The target is a DUF2187 domain-containing protein, with this sequence: MSEENREEKKKKFGFYHRKGEKIKVVFKDGKAVTGTLLWVPPYEVIIETEDGKELTIFKHAIKYVYVLD

The starting antibody Fv, numbered sequentially along each chain, is: VH: EVQLVQSGGDLVQPGGSLRLSCAVSGFTISKYAITWVRQAPGRGLEWVSLIFPGGSTRYADSVKGRFTISRDNSKNTLYLQMNSLRVEDTAVYYCARFGDGKAWGNGLVYWGQGTLVTVSS VL: DIQMTQSPSALSASVGDRVTITCQASQDIDDQLNWYQQKPGKAPKLLIYDASTLHTGVPSRFSGGGSGTDFTFTISSLQPEDIATYYCHQVYSPAATFGQGTKVELK

None of these binders has been made or tested; their structures and binding effects are all predictions.

How does heavy G54L + heavy R58Q + light D50E stack up in predicted binding against the template, the best design so far and for now the starting one?

Far behind it. In the template, the heavy G54 backbone hydrogen-bonds to target E48, heavy R58 forms a salt bridge with target E54, and light D50 rests against target H17. Neutral glutamine cannot keep that salt bridge, which may contribute, but the new design cannot be placed reliably on the target.

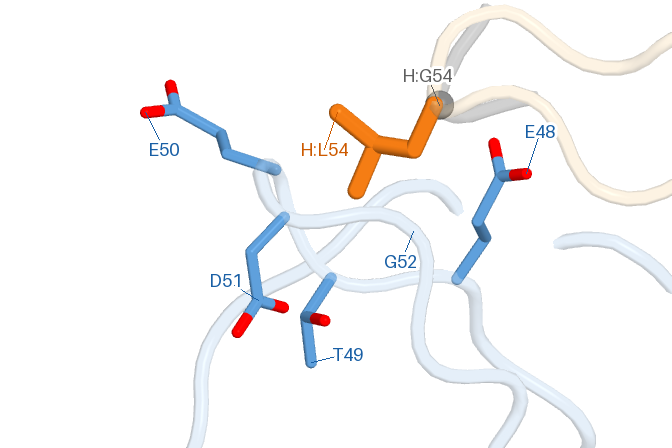
Heavy G54L overlaid on the template's pose near target E48 to G52, with the old side chain gray, the new one orange and target residues blue. Only one of the repeated predictions is pictured each time, with dashes for its possible hydrogen bonds; the description keeps to bonds found in a majority of the models.

Is heavy S56R + light D30E expected to enhance or reduce affinity?

It is expected to reduce it. Heavy R56 keeps the backbone hydrogen bond to target E48 and gives up serine's side-chain bond, instead lying along E48 and E54 and bonding to the target's G52 backbone. Light Y92 gains a bond to the target's V40 backbone, but light E30 loses aspartate's contact with target Y16. The losses seem to outweigh the gains.

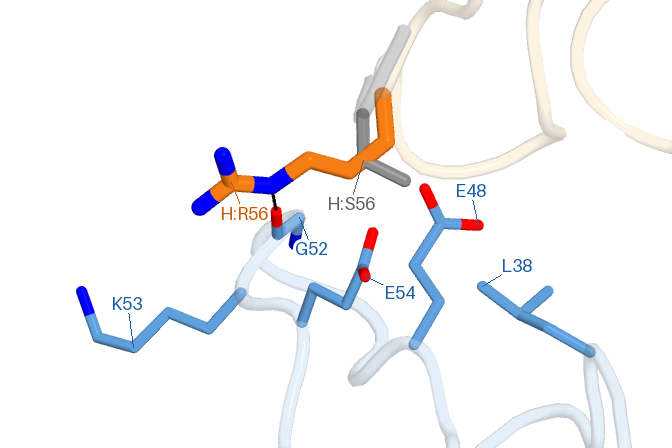
Heavy S56R with target L38, E48, G52, K53 and E54.

Is predicted binding lower or higher after heavy G54S + heavy G105P + light D30E?

Much lower. The mutations change a residue bonded to target E48, a glycine grazing target K19 and the aspartate against target Y16, respectively. No dependable binding arrangement emerges. Glycine permits backbone shapes that other residues resist, so losing two could distort the heavy CDR-H2 and CDR-H3 loops.

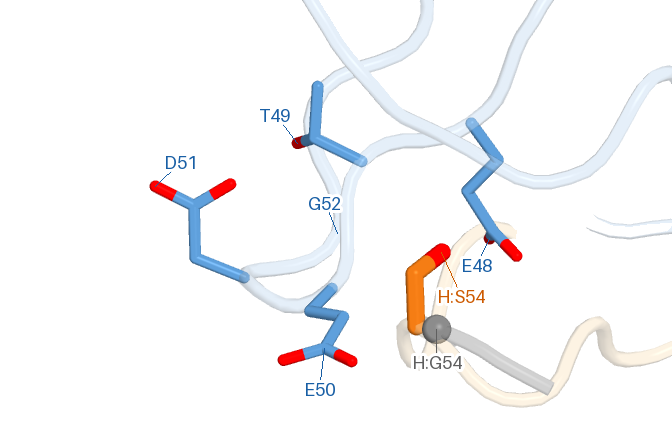
Heavy G54S overlaid on the template's pose, near target E48 to G52.

Would you class predicted binding with heavy P53L + heavy G54P + light S93D as increased, decreased or unchanged?

Sharply decreased. Heavy P53 only brushes target E48, while the G54 backbone bonds to it, and proline has no backbone NH to offer that carboxylate. Light D93 also brings a charge to where serine meets target W39. Either could hurt, though the design's position is too uncertain to tell.

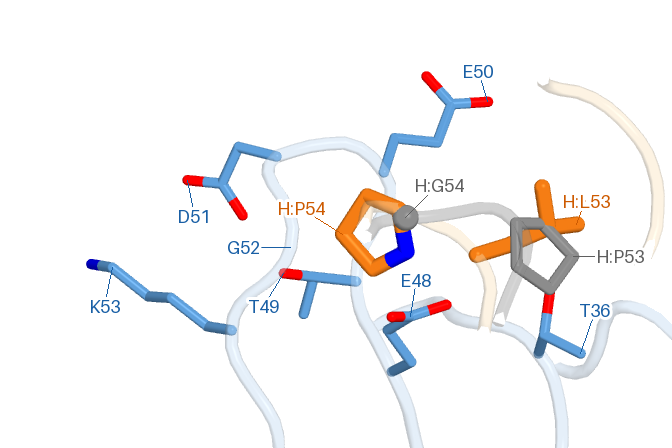
Heavy P53L + G54P overlaid on the template's pose, near target T36 and E48 to K53.

In your opinion, does heavy G54Y + heavy S56L + light D30R push predicted affinity up or down?

Up. Both heavy positions keep their backbone bonds to target E48. Y54 now spreads over target E48, T49 and E50, L56 trades serine's side-chain bond for contact with target E48, K53 and E54, and heavy F52 also reaches E48. Even charged side chains have hydrocarbon stems, and covering these plausibly helps. Light R30 stays against target Y16 and adds a bond to the V40 backbone, though it sits near the like charge of target K59. This design becomes the template.

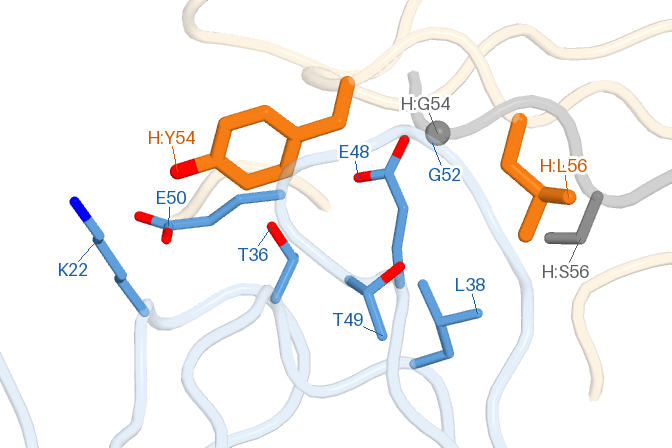
Heavy G54Y + S56L with target K22, L38 and E48 to E50.

Where does heavy Y54W + heavy G55P + light D31N stand against the new template in predicted binding?

Far behind, with no trustworthy placement on the target. Tryptophan is bulkier than the tyrosine lying on target E48 to E50, and proline cannot donate heavy G55's backbone bond to E48. Light D31 bonds to target H17 and pairs with target K12 in this template, and asparagine lacks the charge for that salt bridge.

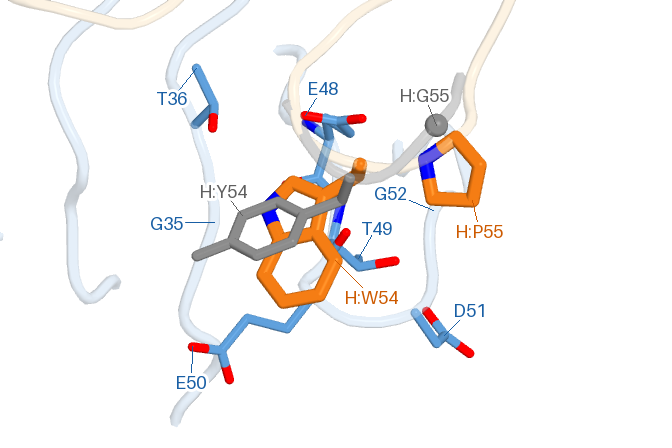
Heavy Y54W + G55P overlaid on the template's pose, near target T36 and E48 to G52.

Should we expect heavy Y54N + heavy W104Y + light P94Q to be affinity-enhancing or affinity-reducing?

Strongly reducing. In the template, heavy Y54 covers target E48 to E50, heavy W104 lies against target K19 and L38 and bonds to the L38 backbone, and light P94 touches target W39. Smaller or more polar replacements may weaken all three patches, but the new contacts cannot be assigned with confidence.

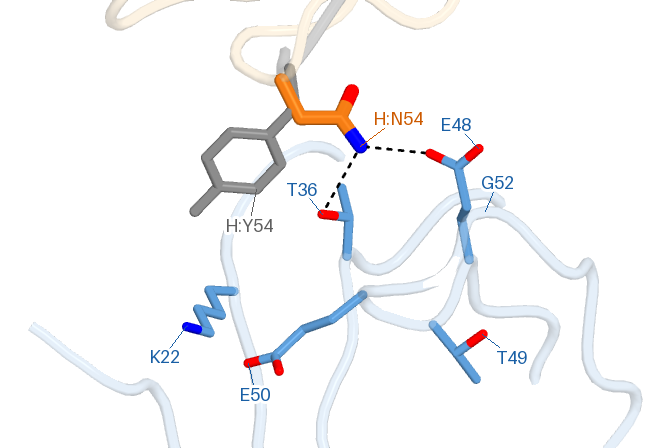
Heavy Y54N with target K22, T36 and E48 to E50.

Does light D28E + light S93G leave modelled binding lower or higher?

Higher. Light position 28 has no lasting contact with the target before or after, and G93 merely skims target W39, which serine rested against. The contacts do not explain the gain. Both mutations pass into the template.

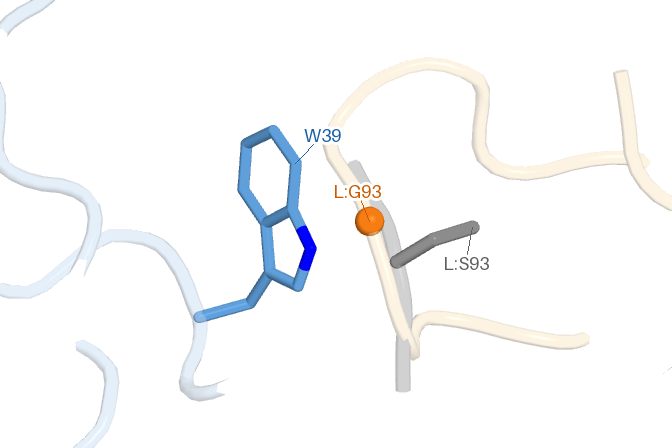
Light S93G beside target W39.

Is binding predicted to be increased, decreased or unchanged by heavy F52Y + heavy Y54F + heavy L56M?

Greatly decreased. Heavy Y52 touches target L38 and E48 just as phenylalanine does, and heavy M56 gains target L38 while leaving K53. Heavy F54 still covers target E48 to E50, but lacks the hydroxyl with which Y54 bonds to target K22 in the current template. Elsewhere, contact with target G20 passes from heavy K102 to W104, and light Y92 gains a backbone bond to target W39. The missing K22 bond is a plausible cost, though it may not explain so large a drop.

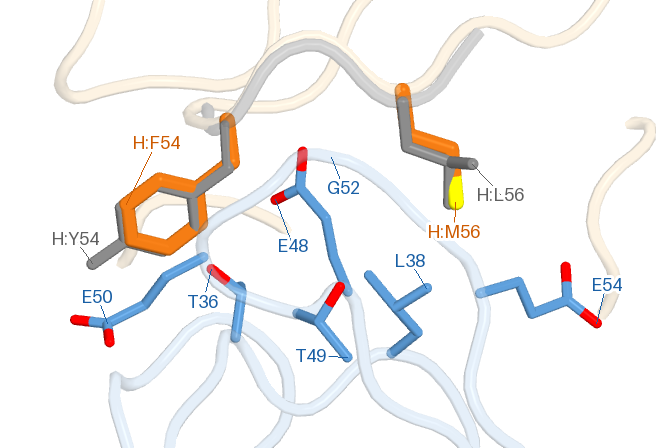
Heavy Y54F + L56M with target L38, E48 to E50 and E54.

Which way do you think heavy Y54W + heavy W104F + light D50I moves predicted affinity?

Far down, and the model finds no convincing fit. Heavy W54 lacks the hydroxyl that reaches target K22, and heavy F104 has no ring NH to bond to the target's L38 backbone, so aromatic character alone may be insufficient at these sites. Light D50 has no stable target contact to lose in this template.

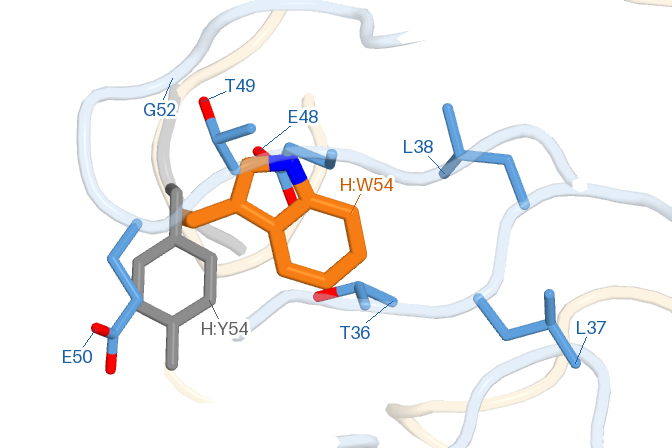
Heavy Y54W overlaid on the template's pose, near target T36 to L38 and E48 to E50.

How does heavy Y54F + heavy L56A + light Y92H compare with the template in computed binding?

It falls far behind. The hydroxyl that meets target K22 goes again, alanine is too short to match leucine's reach across target E48, K53 and E54, and histidine offers target W39 a smaller, more polar ring. These are inferences from the template, since the design's own pose is unreliable.

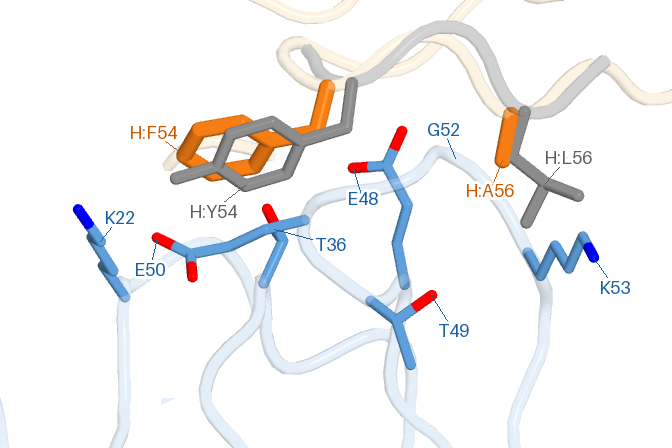
Heavy Y54F + L56A overlaid on the template's pose, near target K22, E48 to E50 and K53.

Is heavy P53A + light Y92L + light P94A expected to enhance affinity or reduce it?

The expectation is a large reduction. Heavy P53 has only glancing contact with target T36 and E48, whereas light Y92 and P94 both lean on target W39. Aromatic and proline rings suit tryptophan's flat face, and removing two prolines may also loosen the loops. How this design would sit remains unresolved.

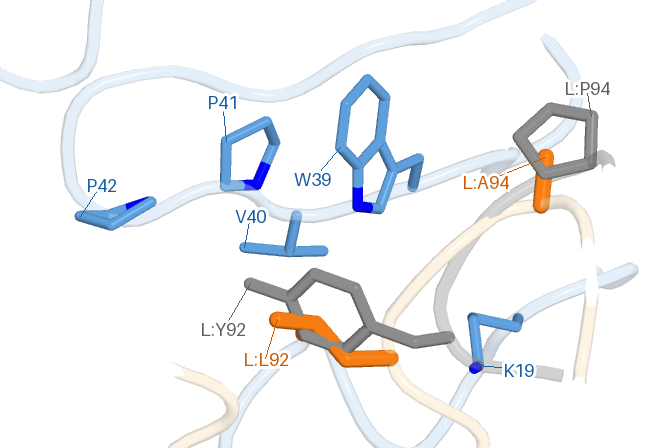
Light Y92L + P94A with target K19 and W39 to P42.

After heavy G55Y + heavy L56R + light V91G, is predicted binding lower or higher?

Much lower. Heavy Y55 adds contact with target E48 and G52 and a bond to the E50 backbone, heavy R56 forms salt bridges with target E48 and E54, and light G91 keeps its backbone bond to target K19. However, the binder shifts. Light D31 picks up target K9 and F13, while heavy F52 and the Y54 backbone lose their links to E48, and heavy K102 loses its bond to the target's H17 backbone. Attractive new pairs apparently fail to repay the disturbance.

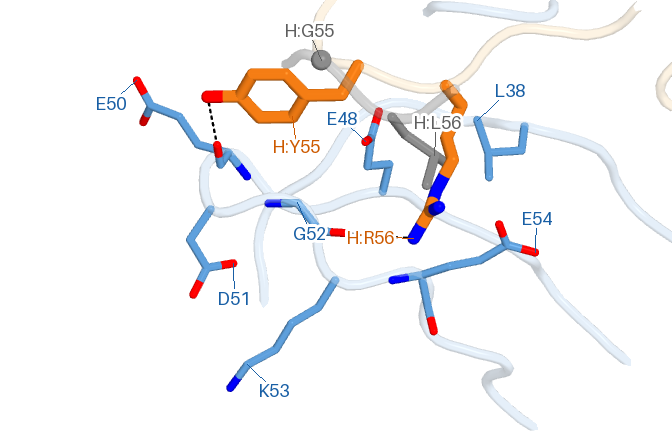
Heavy G55Y + L56R with target L38, E48 and E50 to E54.

How would you classify the predicted effect of heavy F52L + heavy L56F + light R30K on binding?

As a large decrease. Heavy L52 still meets target L38 and E48, and heavy F56 still meets target E48, K53 and E54. Light K30 keeps target Y16 and is no longer close to K59, but loses arginine's bond to the target's V40 backbone, which light Y92 now bonds to. Heavy A103 loses its snug contact with target G20. These modest changes do not readily account for the size of the fall.

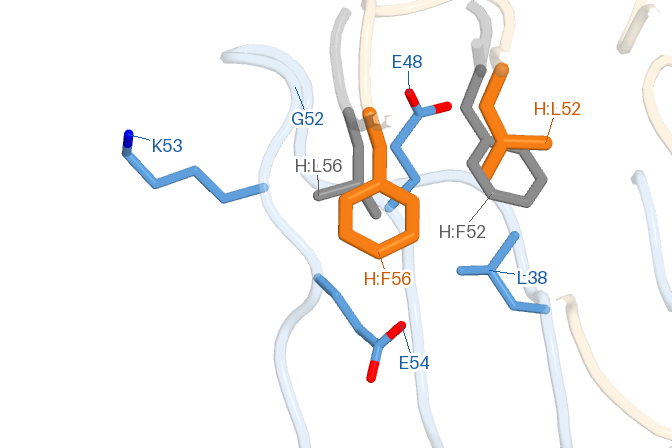
Heavy F52L + L56F with target L38, E48, K53 and E54.

What is your view of heavy I29F + heavy R58K + light G93N: does predicted affinity go up or down?

Up. Heavy K58 preserves the salt bridge with target E54, light N93 restores the contact with target W39 that glycine scarcely makes, and heavy K102 gains contact with target E21. Heavy position 29 stays off the target, so any effect there is presumably indirect. No single mutation can be credited, and all three enter the template.

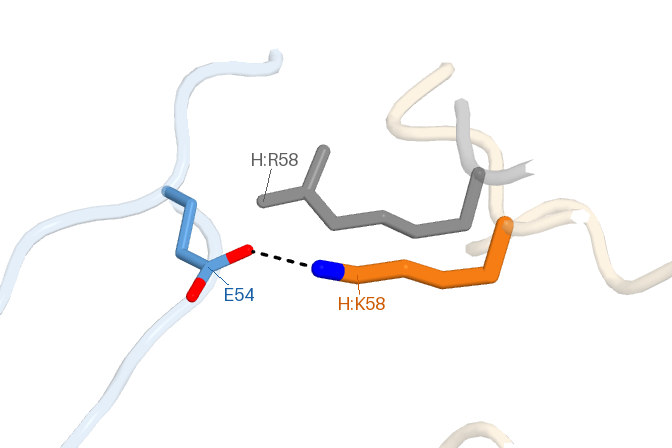
Heavy R58K beside target E54.

How does heavy W104R + heavy G105R + light D50H stack up against this template in predicted binding?

Behind it. Heavy R104 stays by target K19 but abandons L38, bonding to the target's G20 backbone instead. Heavy R105 finds no regular partner where glycine grazes K19. Light H50 rests on target H17, giving up the contact D50 has with target K12 in this template. Heavy K102 also loses its hold on target H17, G20 and E21. Two extra positive charges near a target lysine may unsettle the whole loop.

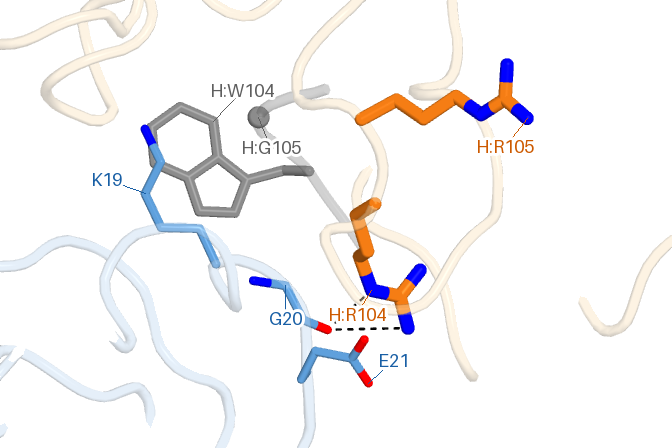
Heavy W104R + G105R near target K19, G20 and E21, with the template overlaid on the new pose.

Is heavy P53L + heavy Y54P likely to enhance or reduce modelled affinity?

To reduce it greatly. Heavy L53 brushes target T36 and E48 much as proline does. Heavy P54 touches target E48 and G52, but loses the backbone bond to E48, the bond to K22 and the cover over T49 and E50. Heavy F52 also leaves E48. The contacts point to position 54 as the likelier cause.

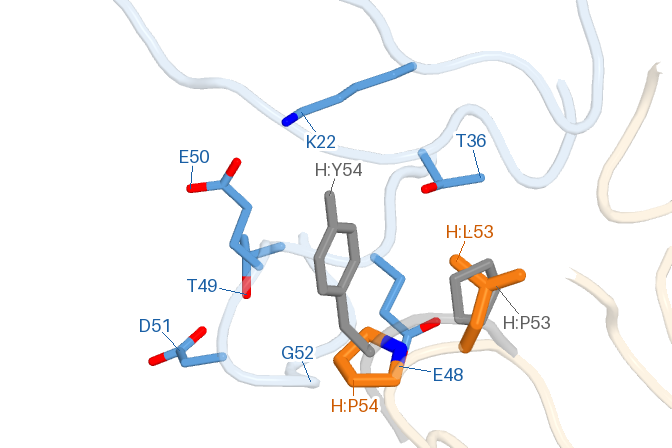
Heavy P53L + Y54P with target K22, T36 and E48 to G52.

Is computed binding lower or higher with heavy K58R + heavy A103N?

Lower. Heavy R58 keeps the salt bridge with target E54. Heavy A103 fits closely against target G20, with a backbone-to-backbone hydrogen bond, whereas N103 only skims target H17, K19, G20 and E21. Heavy K102 loses G20 too, although light T53 gains a bond to target K12. Asparagine may be too large for this close approach.

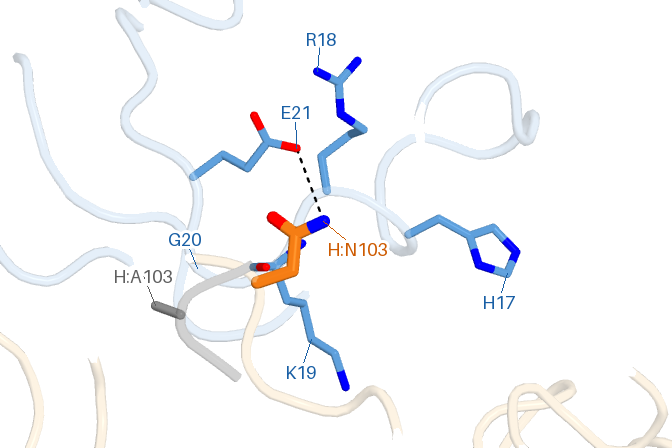
Heavy A103N near target H17 to E21, with the template overlaid on the new pose.

Which design comes out best overall?

The one carrying heavy I29F + G54Y + S56L + R58K and light D28E + D30R + S93N. It has a confidently modelled interface and is predicted to bind far better than the starting antibody.

Its sequence is: VH: EVQLVQSGGDLVQPGGSLRLSCAVSGFTFSKYAITWVRQAPGRGLEWVSLIFPYGLTKYADSVKGRFTISRDNSKNTLYLQMNSLRVEDTAVYYCARFGDGKAWGNGLVYWGQGTLVTVSS VL: DIQMTQSPSALSASVGDRVTITCQASQEIRDQLNWYQQKPGKAPKLLIYDASTLHTGVPSRFSGGGSGTDFTFTISSLQPEDIATYYCHQVYNPAATFGQGTKVELK

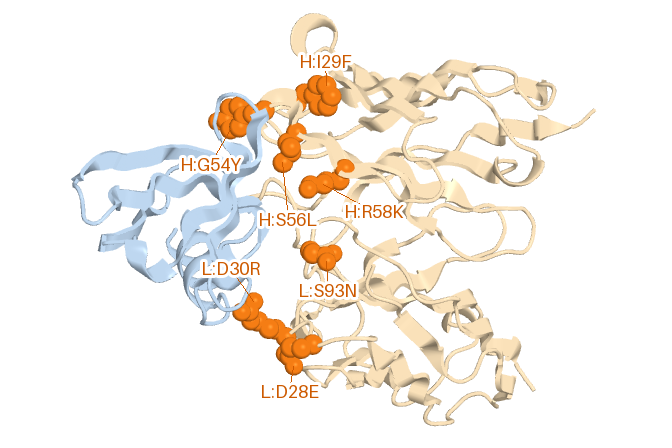
The final complex, with the target pale blue, the binder pale orange and side chains that differ from the start as orange spheres.

What does this target want from a binder?

Around target E48, the predictions favor backbone hydrogen bonds from heavy 54, 55 and 56, with phenylalanine alongside at heavy 52. They favor tyrosine at heavy 54, covering target E48 to E50 and reaching K22, glycine at 55, leucine at 56, and a positive charge at 58 facing target E54.

Around target H17 to E21 and L38, they favor heavy K102, a small alanine at heavy 103 and tryptophan at heavy 104. On the light chain, they favor the Y92 and P94 rings against target W39 with N93 beside them, R30 at target Y16 and V40, and D31 at target K12 and H17. Light D50 and S52 also bond to target K12, and light Q32 and the V91 backbone bond to target K19.

The predictions argue against proline at heavy 54 or 55, arginine at heavy 56, a larger residue at heavy 103, and replacing heavy Y54, heavy W104 or light Y92, even with another aromatic. Every design changes several residues at once, so each of these preferences is an inference from combinations.